The target was an ArnR1-like winged helix-turn-helix domain from an archaeal protein. Its site spanned a helical face carrying T32, T33, H34, L36, Y37 and H43, the neighbouring R31, and a strand-and-loop segment from R61 to V68. The binder was a nanobody, and both chains are numbered sequentially. All structures and changes in binding described here came from computation, not experiment.

Target sequence: MKVPQEKQKYRSKGRIFADILKAVQDEGKARTTHILYKSNLSHDRLSKYLINLEESGLLVRTEDGEKVLYEITDKGQRFIAEFKRMEAFADAFGLDI

Starting nanobody, the first reference: EVQLVESGGGLVQPGGSLRLSCTTSTSIDDDTLLGWYRQAPGKQRELVASIFGKGNTKYADSMKGRFTISRDNARNTVFLEMNNLTTEDTAVYYCNAVFDGRIPSLNEYWGQGTQVTVSS

Modelled complex:
């Protein structure tokens, strides 16, 4: 059963990555359910993005007993910063990316 | 295995109120993401409200101000108080719970649903 998770019509993959990373950064160490709550993604979609971010080195995952925590890496912080600069650049031309 | 049981649905007149309850078969805590969804005839299931932690809540725009989600962790229960109901609120309402767990599993569970009918 698919559940609609997004109120906005469109987000690029880059924006989705940045949103997840920002959610984790804001928490310092974030539980998966907290990320799910903040990201406006379905369970299935978030799971795929988290795997991708971990494999790319933008997040690290640690286990705390039965629970999992995510933390942003230096590489992930650079991604957010560069994405933010790219958005500002596009906005200066009246473009939304 | 986790089971979710909804109750409190029924027939109500426009302008009326209902309070839905959903009890989980296992303990819930502040790391459990709880929500209510609904599906009207011919439409896709949509988020109504969700709650995380100690009162972080979200509502779909059309429900904001009329519906209130709350939780009682000690009783393993999540609630949806619905006020000023209209015929457009007629739907099956589903409880959703996501428990924090190890990768790759997010433990997501759904109730069987409870019917809410708003009709004169």
């Amino acid at each position: 059963m698919k559940v609609p998770q997004e109120k906005q019509k469109y987000r690029s993959k880059g924006r989705i990555f940045a949103d997840i990373l920002k959610a984790v950064q804001d928490e310092g160490k974030a539980r998966t359910t907290h990320i799910l709550y903040k990201s406006n993604l379905s369970h299935d979609r978030l799971s795929k993005y988290l795997i991708n971010l971990e494999e790319s080195g933008l997040l690290v995952r640690t286990e705390d007993g039965e629970k999992v925590l995510y933390e942003i890496t230096d590489k992930g912080q650079r991604f957010i910063a560069e994405f933010k600069r790219m958005e500002a650049f596009a906005d200066a031309f009246g473009l939304d990316i | 295995e986790v089971q979710l049981v909804e109750s409190g649905g029924g027939l109500v007149q426009p302008g009326g109120s209902l309070r839905l309850s959903c009890t989980t078969s296992t303990s819930i805590d502040d790391d459990t993401l709880l929500g209510w969804y609904r599906q009207a005839p011919g439409k896709q299931r949509e988020l109504v409200a969700s709650i995380f932690g100690k009162g972080n809540t979200k509502y779909a725009d059309s429900m904001k101000g009329r519906f209130t989600i709350s939780r009682d962790n000690a009783r393993n229960t999540v609630f949806l108080e619905m006020n000023n109901l209209t015929t457009e609120d007629t739907a099956v309402y589903y409880c959703n719970a996501v428990f924090d767990g190890r990768i790759p599993s997010l433990n997501e569970y759904w109730g069987q649903g409870t019917q809410v009918t708003v009709s004169s």

The first step was E108K in CDR3, where the glutamate lay against the target's H43. Predicted affinity decreased. The lysine still rested on H43 and the binder gained contacts elsewhere, so the contacts did not explain the loss.

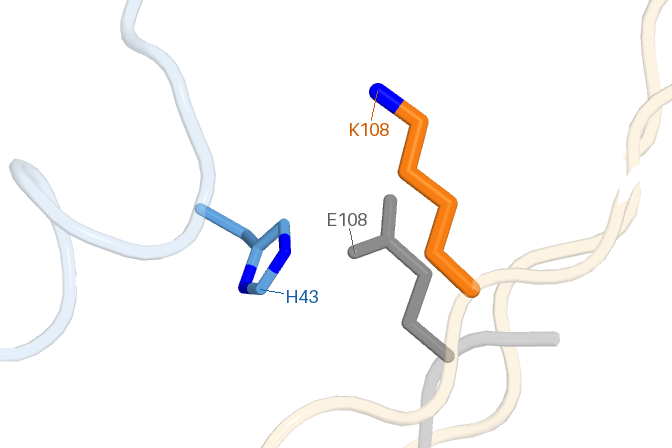
E108K beside the target's H43, with the old side chain gray, the new one orange and target residues blue. Each close-up shows one of several predicted models, with close polar atoms joined by dashes; some don't hold up in repeat predictions, and the text doesn't count them.

Next came F52I in CDR2, replacing a ring that sat on the target's T33, H34 and Y37. The modelled interface improved, and this became the reference. Isoleucine covered the same residues, while the binder's D31 gained a hydrogen bond to H34 and its R102 a salt bridge to E63. The compact, branched side chain probably let the surfaces settle together better.

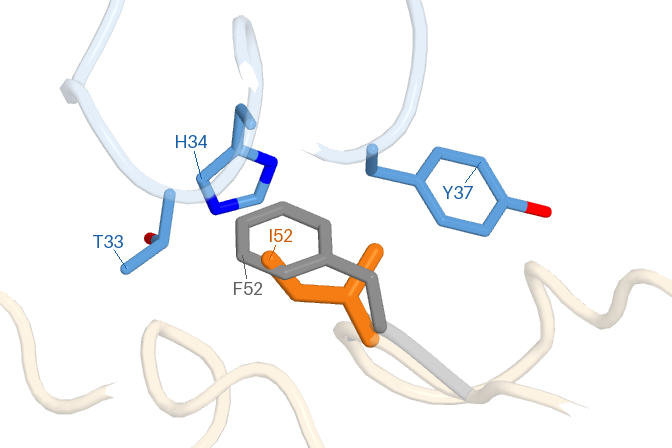
F52I with the target's T33, H34 and Y37.

The third step combined T57D, F99D and L106I. T57 had hydrogen-bonded through its backbone to the target's Y37, while F99 grazed T33 and L106 grazed H43. Computed binding went down. D57 kept the backbone bond and I106 engaged T32 and H43, but the pose shifted, costing the binder's V98 its contact with T33 and R102 its salt bridge. No single mutation could be blamed.

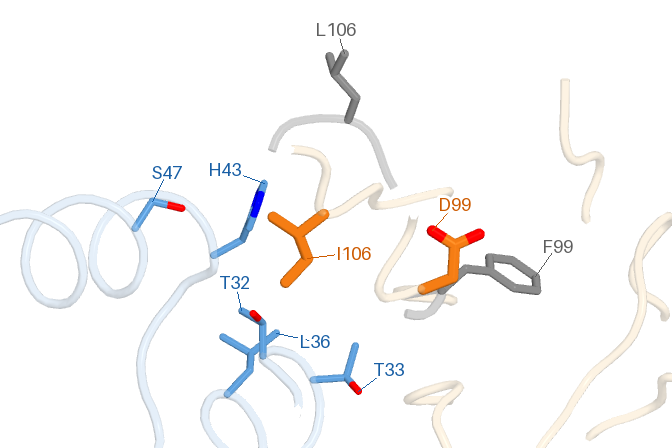
L106I and F99D near the target's T32, T33 and H43, with the old binder laid onto the new pose.

D30N removed a CDR1 charge that only brushed the target's H34. Predicted affinity was essentially unchanged, and the reference stayed. Asparagine was just as peripheral, suggesting that the charge mattered little.

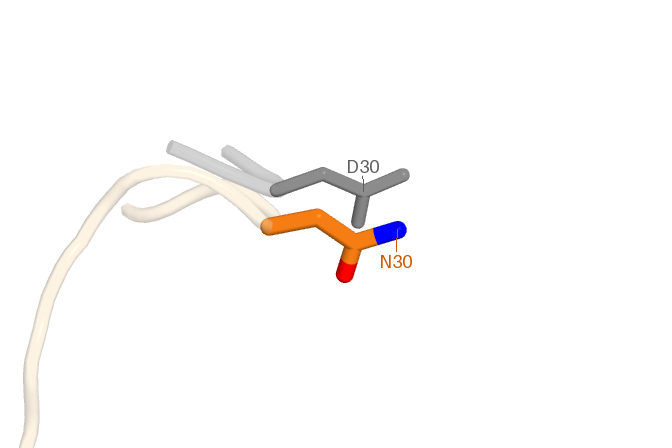
D30N, with no target residue close enough to be drawn.

P104L replaced a CDR3 proline lightly touching the target's T32, H43 and S47. Computed binding held about level, so proline was retained. Leucine settled against S47 and the binder's N107 bonded to H43, without evident net benefit.

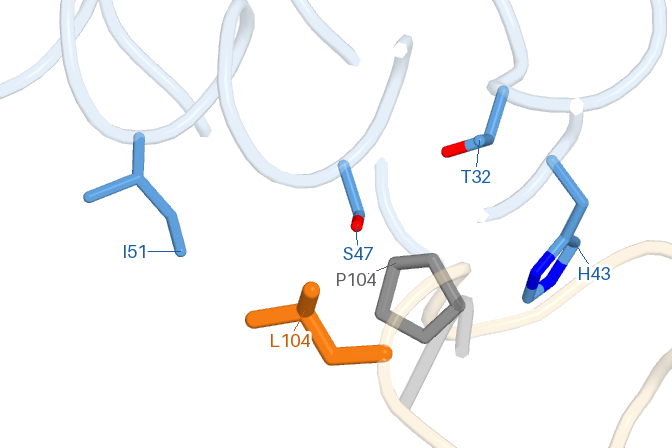
P104L with the target's T32, H43, S47 and I51.

D100Q neutralized a CDR3 aspartate that lay against the target's R31 and formed a salt bridge with it. The mutation was computed to be unfavorable. Glutamine hydrogen-bonded to the backbone of T32 and T33 and touched K67, but these contacts apparently could not replace the charge pair.

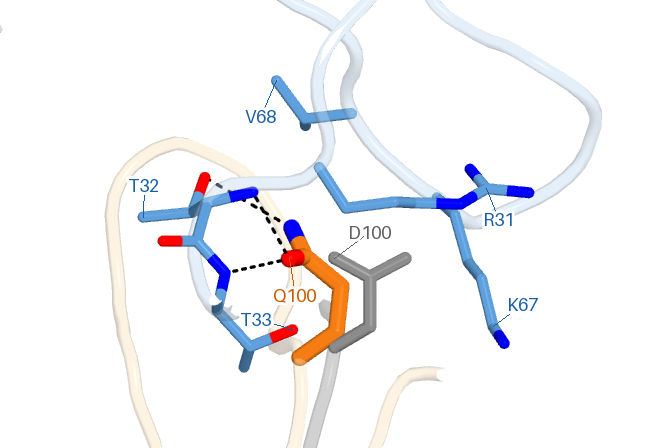
D100Q with the target's R31, T32, T33 and K67.

D31E, N56P and N107L were then made together. The binder's D31 had paired with the target's R31 and hydrogen-bonded to T33 and H34; N56 rested on Y37, and N107 skimmed H43. The modelled interface deteriorated. E31 bridged both R31 and K67 but lost H34, L107 made no steady contact, and the pose moved. Although P56 bonded to Y37, the backbone bond from the binder's T57 was gone. The rearrangement may have outweighed the extra salt bridge.

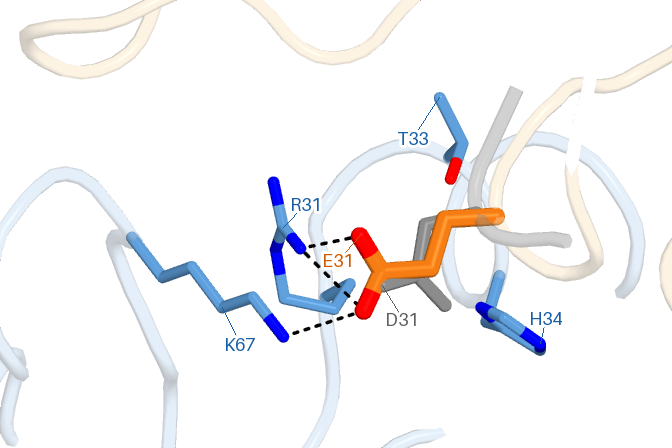
D31E with the target's R31, T33, H34 and K67.

The eighth step brought D31Y, L33F and G101S. Besides D31's polar network, this involved the binder's L33, nestled against the target's L36 and Y37, and G101, at the fringe of E66 and V68. Predicted affinity decreased sharply. The complex could not be modelled reliably, so lost charge and crowding by the new rings were only possible explanations.

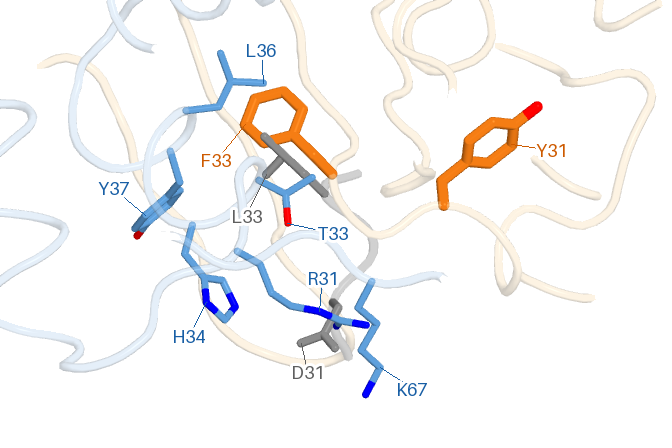
L33F and D31Y with the target's R31, T33, H34, L36 and Y37.

D100L put a hydrophobic residue in place of the aspartate paired with the target's R31. This variant was a poorer predicted binder. Leucine lay against R31, T32, T33 and K67 but could form no salt bridge. Taken with D100Q, this suggested that charge counted for more here than broader contact.

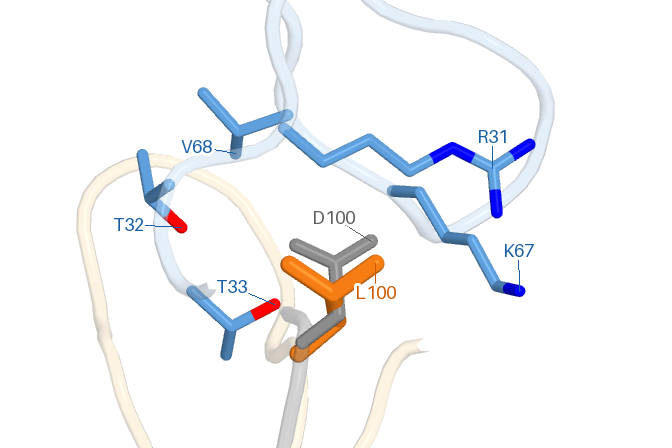
D100L with the target's R31, T32, T33 and K67.

V98L lengthened a CDR3 side chain seated on the target's T33 and L36. Computed binding went down. Leucine hardly reached either residue, and the binder's L33 also came away from L36. Its shape probably disturbed this small hydrophobic cluster.

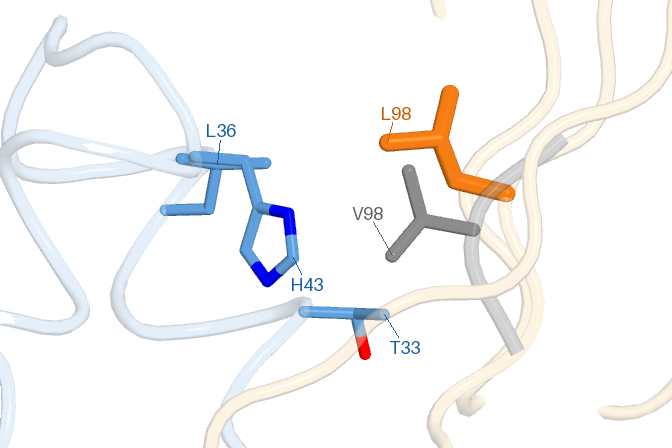
V98L with the target's T33, L36 and H43.

L33D, N56F and R102F followed as a set. L33 had leaned on the target's L36 and Y37, and N56 on Y37, while R102 bridged to E63 and made backbone hydrogen bonds with R61 and E66. The combination was computed to be strongly unfavorable. No trustworthy pose emerged. Putting an acid against a hydrophobic patch and removing a salt bridge were both plausible causes, but could not be separated.

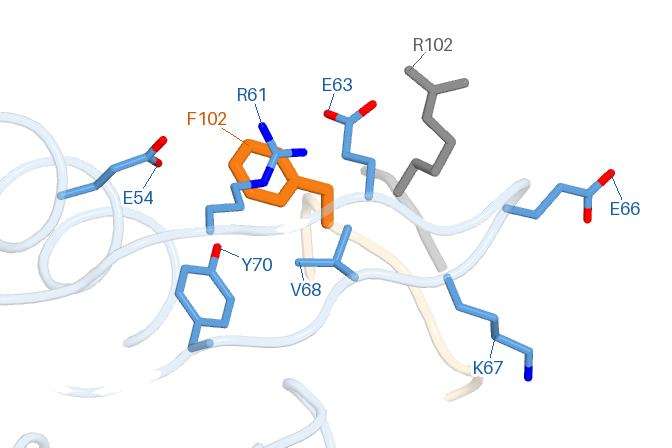
R102F near the target's R61, E63, E66 and V68, with the variant laid onto the earlier design's pose.

N56D added a charge to the CDR2 residue resting on the target's Y37. The modelled interface was about as good as before, and the reference stood. Aspartate, nearly identical in shape, made the same contact.

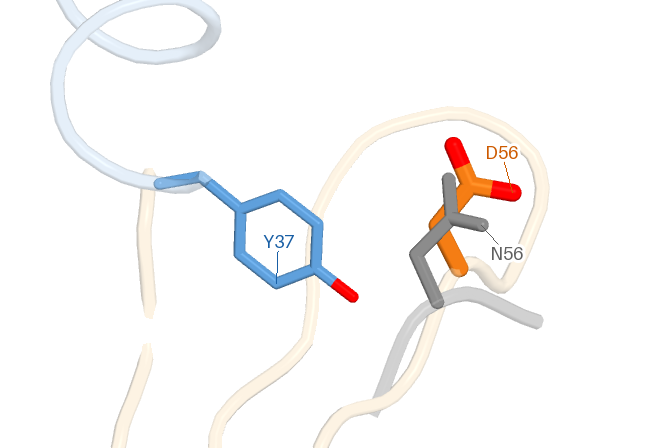
N56D beside the target's Y37.

The next step joined S50G, R102E and L106E. S50 had only grazed the target's Y37 and L106 its H43, whereas R102 held the salt bridge to E63. Predicted affinity decreased. E102 kept just its backbone bond with E66, E106 found no stable partner, and G50 lay loosely by M1. Reversing a charge beside the acidic E63 and E66 was a likely contributor, though it was not tested alone.

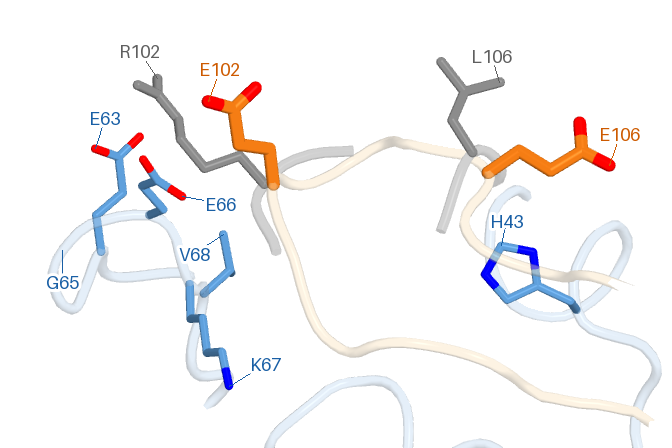
R102E and L106E with the target's H43, E63 and E66.

I52V, S105R and L106F came next. I52 had covered the target's T33, H34 and Y37; S105 skimmed H43 and S47, and L106 skimmed H43. The result was a poorer predicted binder. F106 spread across T32, H43, L46 and S47, but R105 only brushed S47 and the shorter V52 lost T33. That loss may have contributed.

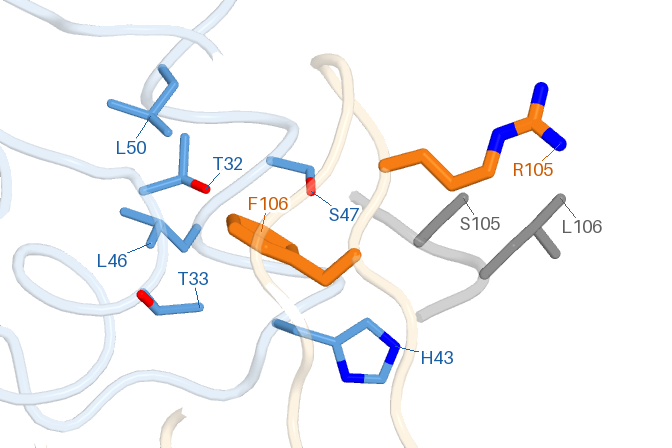
L106F and S105R near the target's T32, H43, L46 and S47, with the old binder laid onto the new pose.

D30W, V98E and S105G were introduced together. V98 had sat on the target's T33 and L36, while D30 was marginal to H34, and S105 to H43 and S47. Computed binding went up substantially, and this became the reference. E98 hydrogen-bonded to H43, the binder's D100 gained hydrogen bonds to T33, and its D31 closed onto H34. W30 and G105 scarcely touched the target. The new polar contacts, perhaps helped by glycine's flexibility, offered a plausible reason, but none of the mutations was isolated.

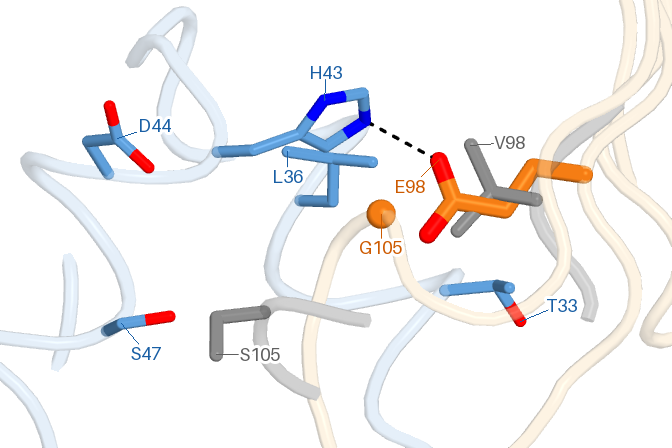
V98E and S105G with the target's T33, L36, H43 and S47.

T57E changed the CDR2 residue whose backbone bonded to the target's Y37. The modelled interface deteriorated markedly. Glutamate made no steady contact, the pose shifted, and the framework's W110 left the target's V3. Since aspartate had preserved the backbone bond earlier, albeit in a poorer predicted binder, the longer acid may have been harder to accommodate.

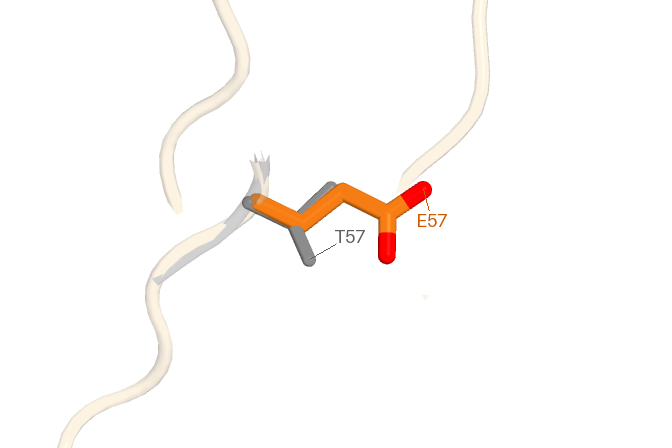
T57E, with the old binder laid onto the new pose and no target residue close enough to be drawn.

Another step combined I52L, R102L and P104W. I52 lay on the target's T33, H34 and Y37, R102 bridged to E63, and P104 now sat snugly against T32, H43, L46 and S47. Predicted affinity decreased steeply. L52 lost T33, L102 lost the salt bridge, and W104 lay on the target's I51 instead. Hydrogen bonds from the binder's D100 and G101 to T32 also disappeared, suggesting that CDR3 had been unseated, although the individual effects were unresolved.

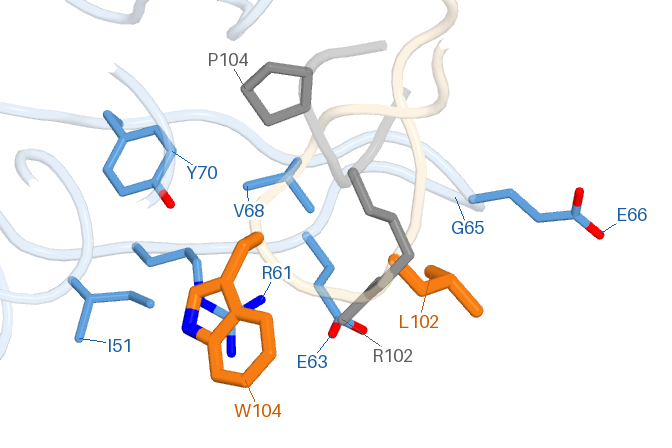
R102L and P104W with the target's I51, R61, E63 and E66.

The best design therefore carried D30W, F52I, V98E and S105G. It was a far better predicted binder than the start, with a confidently modelled interface.

Final sequence: EVQLVESGGGLVQPGGSLRLSCTTSTSIDWDTLLGWYRQAPGKQRELVASIIGKGNTKYADSMKGRFTISRDNARNTVFLEMNNLTTEDTAVYYCNAEFDGRIPGLNEYWGQGTQVTVSS

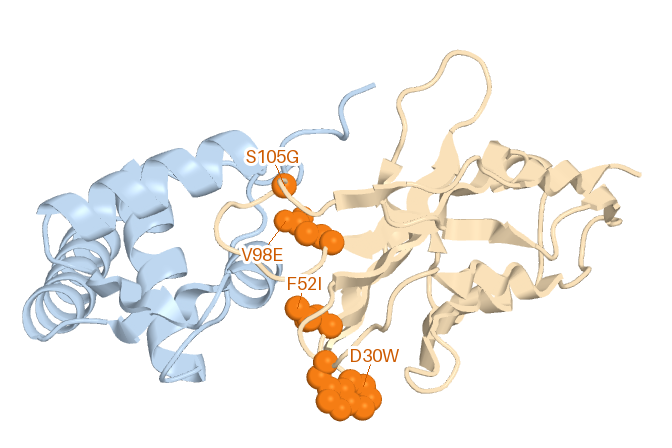
The final complex, with the target pale blue, the binder pale orange and side chains that differ from the start as orange spheres.

The predictions favored a binder that met the target's R31 with aspartates at 31 and 100, and covered its T33, H34, L36 and Y37 with moderately sized aliphatic residues, L33 and I52. The binder's N56, T57 and K58 held Y37 through packing and backbone-mediated hydrogen bonds. In CDR3, the favored arrangement had E98 bonding to H43, P104 against the adjoining helical surface and R102 pairing with E63, although support for these came from combined mutations. Position 30 tolerated variation, and 56 accepted aspartate.

The changes to avoid, by these predictions, were neutralizing D100, placing leucine at 98 or lysine at 108, and putting glutamate at 57. Replacing D31, L33 or R102 also looked risky, but only within combinations. Added contact alone did not reliably raise computed binding; preserving the charge pairs and the seating of the loops appeared to matter more.